# Nanobody substitutions against a DUF6471 domain protein

The target is a DUF6471 domain-containing protein from Alteromonadaceae.

Target sequence: MDPQESINNRIALEPYKLAVKRYIRAMMMLKGVKYEDLSDALASRGIVIKAGNLRSKINKGMIATDLFIALIEILDVQQTAMVDILKLLDQSSENS

Starting nanobody, numbered sequentially along the chain: QVQLQESGGGLVQAGGSLRLSCAASGRTDGISYMGWFRQAPGKEREFVAAVHYINGSTYNADSVKGRFTISRDNAKNTVSLQMNSLKPEDTAVYYCAALIFIYVGPKFYIYWGQGTQVTVSS

Predicted structure:
Amino acid sequence: MDPQESINNRIALEPYKLAVKRYIRAMMMLKGVKYEDLSDALASRGIVIKAGNLRSKINKGMIATDLFIALIEILDVQQTAMVDILKLLDQSSENS
Amino acid sequence: QVQLQESGGGLVQAGGSLRLSCAASGRTDGISYMGWFRQAPGKEREFVAAVHYINGSTYNADSVKGRFTISRDNAKNTVSLQMNSLKPEDTAVYYCAALIFIYVGPKFYIYWGQGTQVTVSS
Repeated sequence: MDPQESINNRIALEPYKLAVKRYIRAMMMLKGVKYEDLSDALASRGIVIKAGNLRSKINKGMIATDLFIALIEILDVQQTAMVDILKLLDQSSENS
Repeated sequence: QVQLQESGGGLVQAGGSLRLSCAASGRTDGISYMGWFRQAPGKEREFVAAVHYINGSTYNADSVKGRFTISRDNAKNTVSLQMNSLKPEDTAVYYCAALIFIYVGPKFYIYWGQGTQVTVSS
């Protein structure tokens, strides 16, 4: 693999990471959900992630797809998630 | 730059109904959600209901499902909360909220109304 391709991929994917981060944090604020609440809800599903580690993953946009689906289900925002995330991406490209 | 004005609060007997209304003015074209929170004395502010502006989906807190209905009038940038089968536990200050995504940096904001008192007597 060309090392420059790997760097280019990370740069190109950054807007996707930001959109996911922004969306999750916005829905937490909208529904009054704290990282401790998310950690507790994950634990009840057998997924053990401490609130501090969860905060770090979300703030960096470093959320694996399976964890992302679990968070969307816990927040109960599956009806709007993709619409909002795609709109966040679209507006980011217009502001470049 | 979004201003929210609530109306419709008051005193009602248990089992009764009230309808809250919230009008948004100012820079409203970026609103993604409007909704309601409430805060009882000595308690944290809690989510009640929200409506999504793009697709009309609604979310309700479990404590009010089946009793409260949020609705939206697109033409007036107004949301309403129909509150039925009211209980003394519903007594609180109800706040209208609007969530707006800001696309410069990693920001979003929630704008809040001044609040309207709902009191449910037994």

Every structure and outcome here is a model's prediction, and none is a laboratory measurement.

## Step 1: I102N and G105R

In the binder's CDR3, Ile102 has no steady contact and Gly105 grazes the target's Arg22. With I102N and G105R, the binder is predicted to bind far less avidly. No reliable pose emerges. A second arginine near Arg22 could bring crowding and repulsion, although either substitution may be responsible.

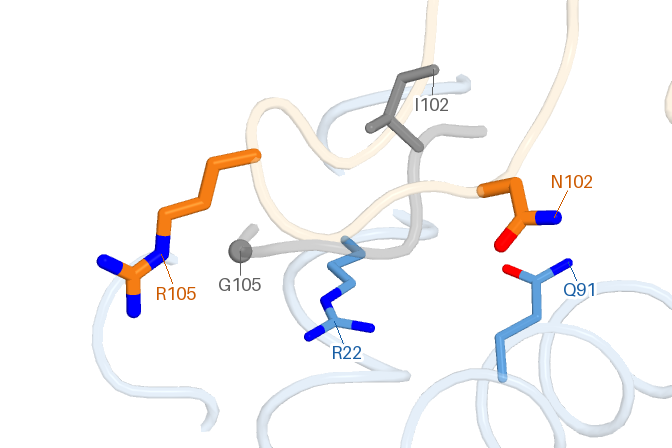
I102N and G105R near target Arg22 and Gln91, with old side chains gray, new ones orange and target residues blue. Dashes in these pictures mark polar contacts in a single prediction; the text follows the consensus of the predictions, so the two can differ.

## Step 2: Y59T and F101V

Tyr59 in CDR2 packs against target Lys31, Asp76, Val77 and Thr80, hydrogen-bonding to the last two; Phe101 in CDR3 rests on target Ala26 and Leu88. The variant's predicted binding is judged much worse than the parent sequence's. Its placement is uncertain, plausibly because two short side chains cannot cover what the rings did.

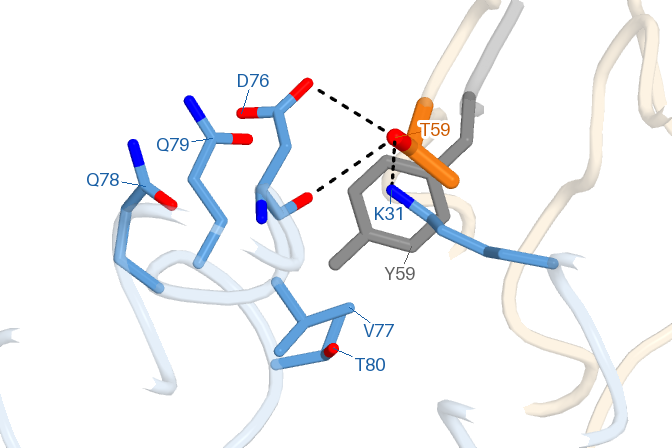
Y59T beside target Lys31, Asp76, Val77 and Thr80.

## Step 3: Y59H and F101P

The same two rings, on the target's Lys31–Thr80 and Ala26–Leu88 patches, become histidine and proline. Prediction places this variant far below the parent sequence. No dependable complex forms in the model. Histidine lacks tyrosine's reach, and proline may distort CDR3.

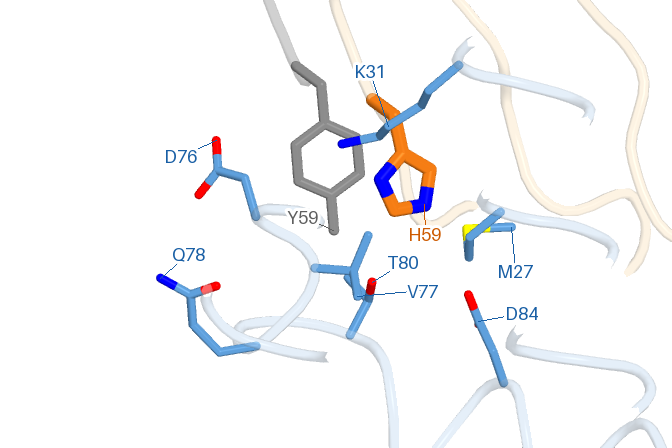
Y59H near target Lys31, Val77 and Thr80.

## Step 4: Y33H and L99I

Tyr33 in CDR1 lies against target Met27, Leu30 and Asp84 and hydrogen-bonds to Thr80 and Asp84; Leu99 in CDR3 touches target Ala26 and Leu30. One would expect this variant to bind much more weakly than the parent sequence. The pose is unresolved. Histidine probably cannot span both the greasy and polar partners, and isoleucine's branching near the backbone may also interfere.

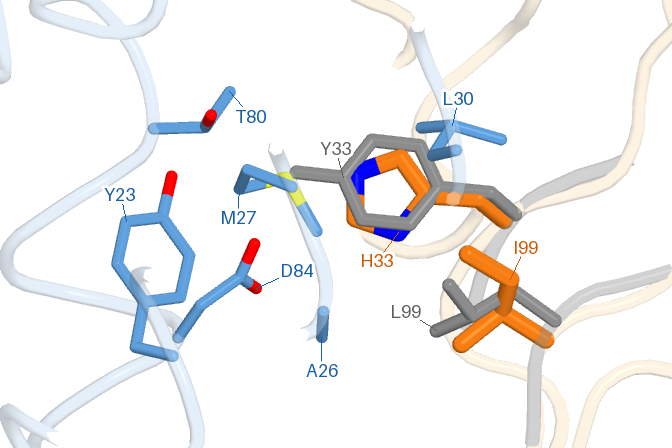
Y33H and L99I near target Ala26, Met27, Leu30 and Asp84.

## Step 5: Y103S and P106D

In CDR3, Tyr103 packs on and hydrogen-bonds to target Gln91, while Pro106 leans on target Arg22. The model predicts improved binding, and this variant becomes the parent sequence. Ser103 still touches Gln91, Asp106 only brushes target Leu18, Lys21 and Arg22, and the binder's Leu99 loosens from Leu30. These contacts do not explain the gain, though the ring at 103 appears dispensable.

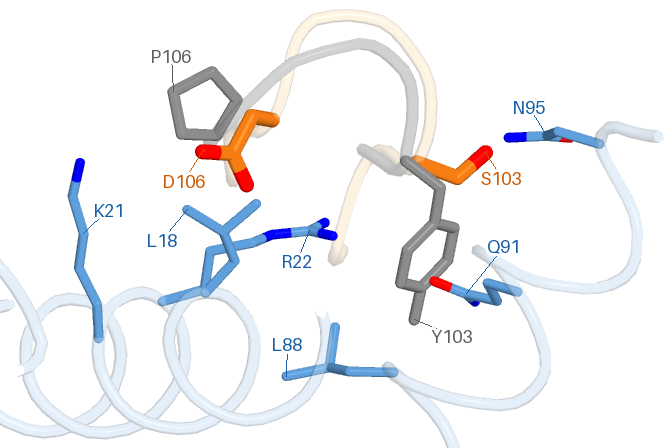
Y103S and P106D near target Lys21, Arg22 and Gln91.

## Step 6: L99I and I102N

The binder's Leu99 now skims target Ala26, Met27 and Leu30, and Ile102 makes a backbone hydrogen bond to target Arg22. With L99I and I102N, the binder is predicted to bind less avidly. Ile99 merely grazes Leu30, and Asn102 trades the Arg22 bond for a faint touch on target Gln91. The binder's Tyr59 and Phe108 also shed contacts while others form, suggesting that the interface shifts.

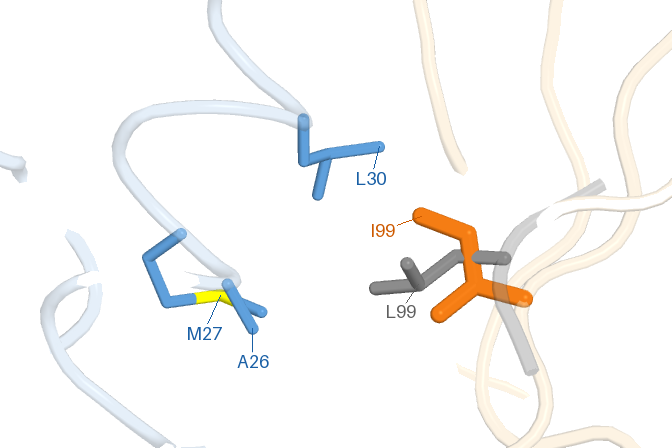
L99I beside target Ala26, Met27 and Leu30.

## Step 7: S57L and S103D

Ser57 in CDR2 touches target Gln79, and Ser103 touches target Gln91. Predicted binding is judged far worse than the parent sequence's. Leu57 adds target Thr80 and Asp103 keeps Gln91, but the binder's Tyr59 loses its hydrogen bonds to the backbone of Val77 and Thr80. Leucine may nudge this neighbor aside, or the new charge may be costly.

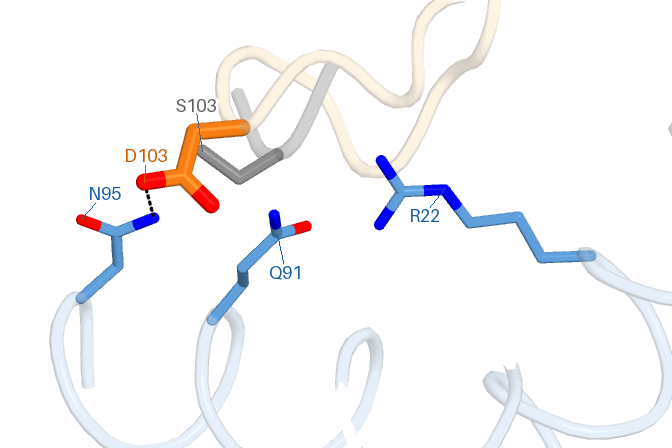
S103D near target Arg22, Gln91 and Asn95.

## Step 8: Y33L and I54F

Tyr33 links the target's Met27 and Leu30 with Thr80 and Asp84, while Ile54 in CDR2 rests on target Val83 and Lys87. The model ranks this variant far below the parent sequence. It finds no convincing pose. Leucine cannot make tyrosine's side-chain hydrogen bonds, and phenylalanine may be too bulky at 54.

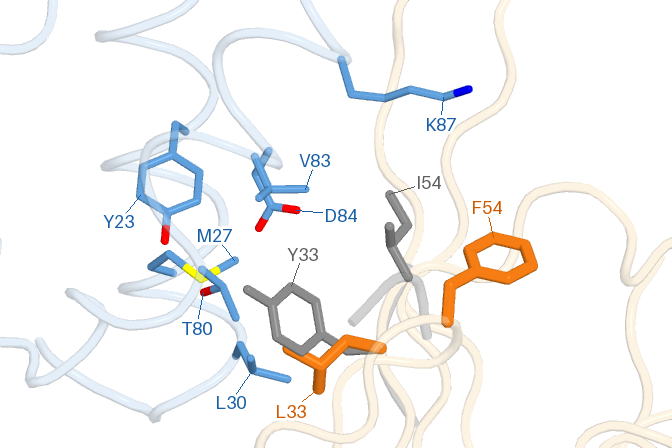
Y33L and I54F, laid onto the parent's pose, near target Met27, Val83, Asp84 and Lys87.

## Step 9: L99I and F101Y

The binder's Leu99 lightly touches target Ala26, Met27 and Leu30, beside Phe101 on Ala26 and Leu88. One would expect much weaker binding from this variant. It cannot be placed with confidence. A hydroxyl may sit poorly on this nonpolar patch, but L99I has also accompanied earlier setbacks.

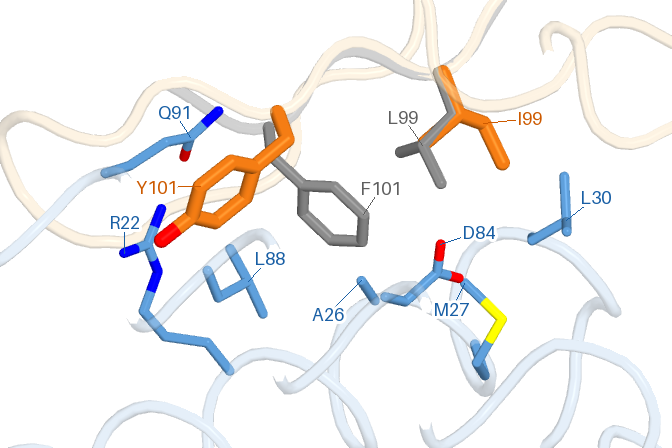
F101Y and L99I, laid onto the parent's pose, near target Ala26, Leu30 and Leu88.

## Step 10: A50K and F108L

Ala50 in CDR2 meets target Leu30, and Phe108 in CDR3 covers target Arg25, Ala26 and Met29. The model predicts severely impaired binding. No trustworthy pose results. Lysine would put a long, charged chain where a methyl group fits, and leucine offers the helix less surface than a ring.

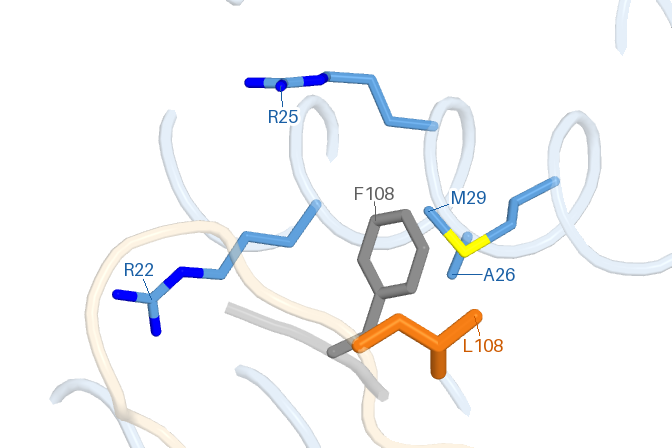
F108L beside target Arg22, Arg25, Ala26 and Met29.

## Step 11: I102N and D106S

The backbone of binder Ile102 bonds to target Arg22, and Asp106 hovers by target Leu18, Lys21 and Arg22. With I102N and D106S, the binder is expected to bind far less avidly. Ser106 gains a backbone hydrogen bond to Arg22, while Asn102 loses one and only grazes Gln91. Suspicion falls on I102N, now in a third unfavorable pair, perhaps because isoleucine helps shape the loop.

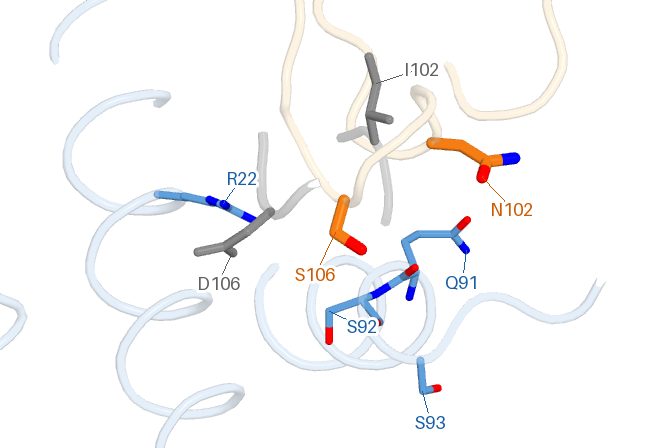
D106S and I102N near target Arg22 and Gln91, with the old binder laid onto the new pose.

## Step 12: I54E and S103R

The binder's Ile54 packs against target Val83 and Lys87, and Ser103 against Gln91. The variant's modelled binding is judged much worse. Glu54 forms a salt bridge with Lys87, but Arg103 only brushes target Arg22 and Asn95, and the binder's His52 and Ser57 lose packing. An exposed ion pair may not repay lost nonpolar contact, and Arg22 may repel Arg103.

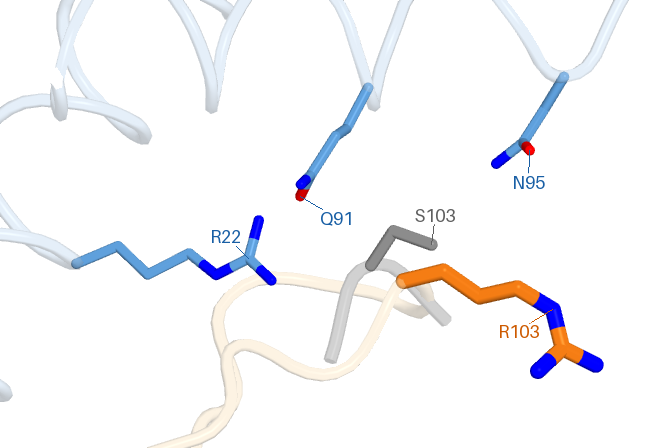
S103R near target Arg22, Gln91 and Asn95.

## Step 13: S57Q and F101T

The binder's Ser57 touches target Gln79, and Phe101 covers Ala26 and Leu88. Prediction puts this variant far below the parent sequence. The pose is again uncertain. Small, polar threonine probably leaves the hydrophobic patch uncovered, though glutamine's share is unknown.

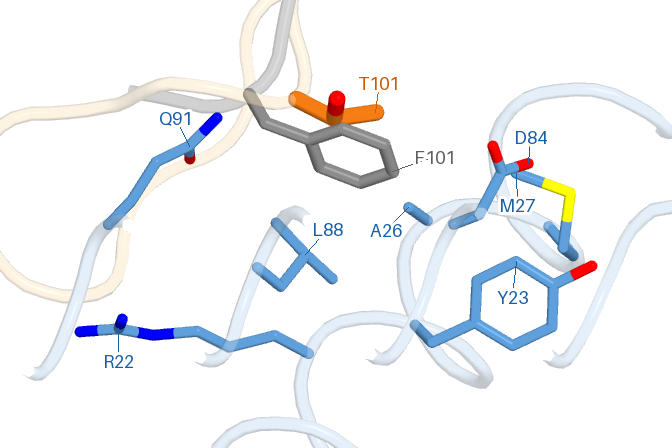
F101T near target Ala26, Met27 and Leu88.

## Step 14: H52N and K107Q

His52 in CDR2 packs on target Thr80, Val83 and Asp84 and hydrogen-bonds to Asp84; the backbone of Lys107 in CDR3 bonds to target Arg22. One would expect this variant to bind far more weakly. Asn52 keeps the hydrogen bond without the packing, Gln107 just reaches target Arg25, and the binder's Tyr33 and Ile54 lose contacts. The histidine ring may support its neighbors in a way an amide cannot.

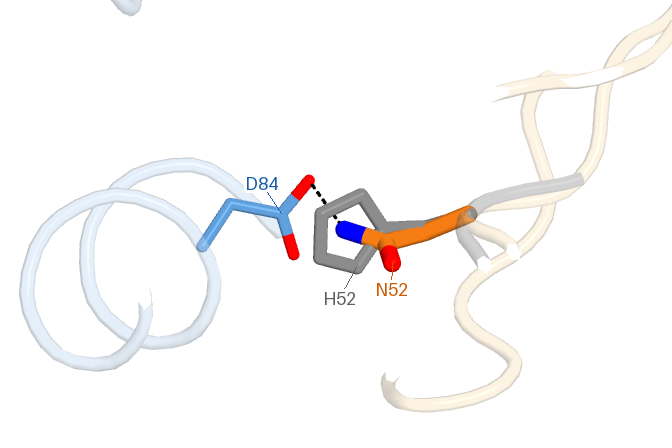
H52N beside target Asp84, with the old binder laid onto the new pose.

## Step 15: S32V and S57V

Ser32 in CDR1 has no lasting contact, and Ser57 touches target Gln79. The model predicts improved binding, so this pair enters the parent sequence. Val32 packs on target Lys87, as does Phe101, and Val57 covers target Gln79 and Thr80, although the binder's His52 and Tyr59 give up some contacts. Compact valines plausibly add nonpolar surface with less crowding than longer chains, but neither can be credited alone.

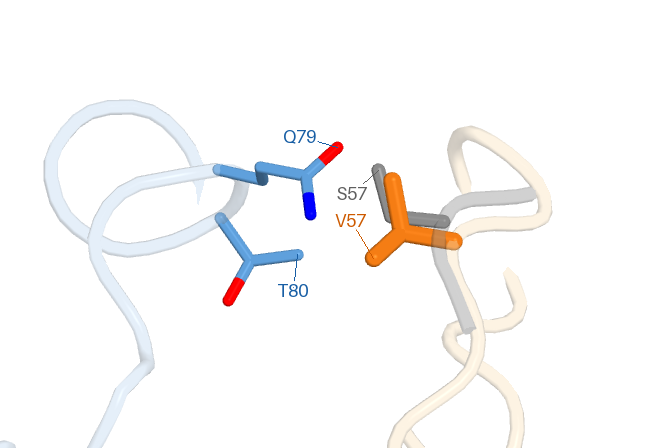
S57V beside target Gln79 and Thr80.

## Step 16: V32N and Y59W

The binder's Val32 rests on target Lys87, and Tyr59 fills the Lys31–Thr80 patch, hydrogen-bonding to Val77 and Thr80. With V32N and Y59W, the binder is predicted to bind less avidly. Asn32 loses Lys87, while Trp59 keeps the packing but exchanges both hydrogen bonds for one to target Asp76's backbone. A large ring seems able to occupy this site, with the cost perhaps arising from the lost hydroxyl, the lost valine, or both.

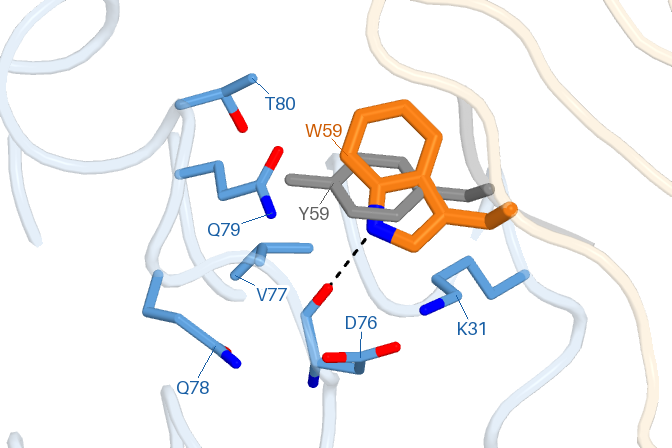
Y59W near target Lys31, Asp76, Val77 and Thr80.

## Step 17: D106S and I110M

In CDR3, Asp106 skims target Arg22 and Arg25, and Ile110 packs on target Met29. Predicted binding is judged better than the parent sequence's, and both substitutions are kept. Ser106 packs on target Leu18, bonds through its backbone to Arg22 and hydrogen-bonds to Leu88's backbone, while Met110 reaches both Met29 and Leu30. Small serine probably lets the loop settle closer as flexible methionine extends the hydrophobic cover. D106S fared badly alongside I102N, so its context seems to matter.

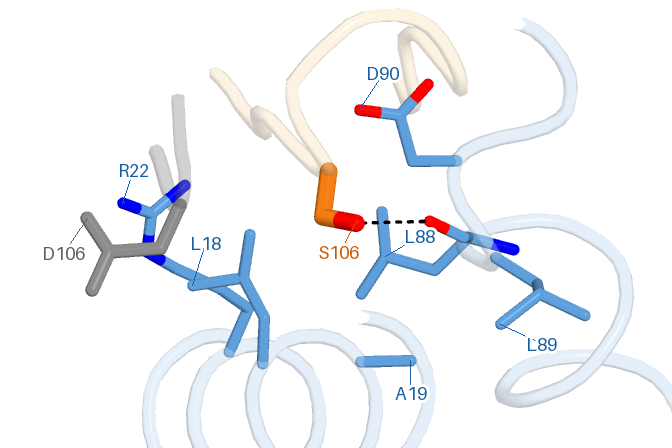
D106S near target Leu18, Arg22 and Leu88, with the old binder laid onto the new pose.

## The resulting design

The best design overall comes from step 17 and differs from the start by S32V, S57V, Y103S, P106S and I110M. Its interface is modelled with confidence, and its predicted binding is far better than the starting nanobody's.

Final sequence: QVQLQESGGGLVQAGGSLRLSCAASGRTDGIVYMGWFRQAPGKEREFVAAVHYINGVTYNADSVKGRFTISRDNAKNTVSLQMNSLKPEDTAVYYCAALIFISVGSKFYMYWGQGTQVTVSS

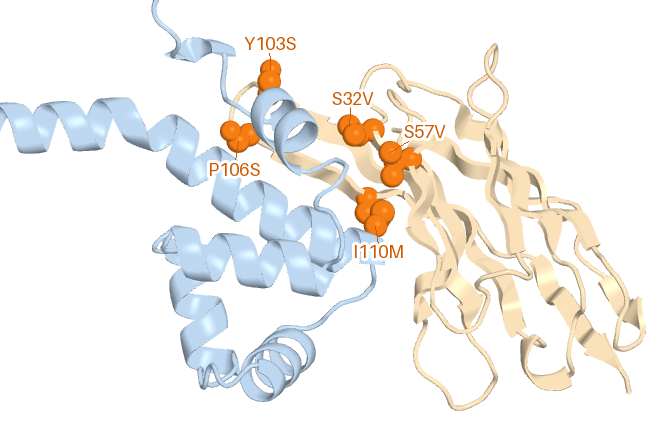
The final complex, with the target pale blue, the binder pale orange and side chains that differ from the start as orange spheres.

## What this target wants from a binder

The predictions favor nonpolar cover for the target's helical Ala26, Met27, Met29, Leu30 and Leu88, supplied by the binder's Tyr33, Ala50, Leu99, Phe101, Phe108 and Met110. Around target Thr80 and Asp84, they favor rings that both pack and hydrogen-bond: Tyr33, His52 and Tyr59. In the framework, Phe37 and Phe47 meet target Leu30 and Lys31, and Glu44 pairs with target Lys34.

At the margins, the preference is for compact hydrophobic side chains at binder positions 32, 54 and 57, against target Lys87, Gln79 and Thr80. Small residues suit 103, 105 and 106, where the backbone at the last two engages target Arg22.

The predictions disfavor replacing the central rings, isoleucine at 99, asparagine at 102, and new charges at 50, 54, 103 or 105. Because every step changes two residues, these preferences are inferences from pairs.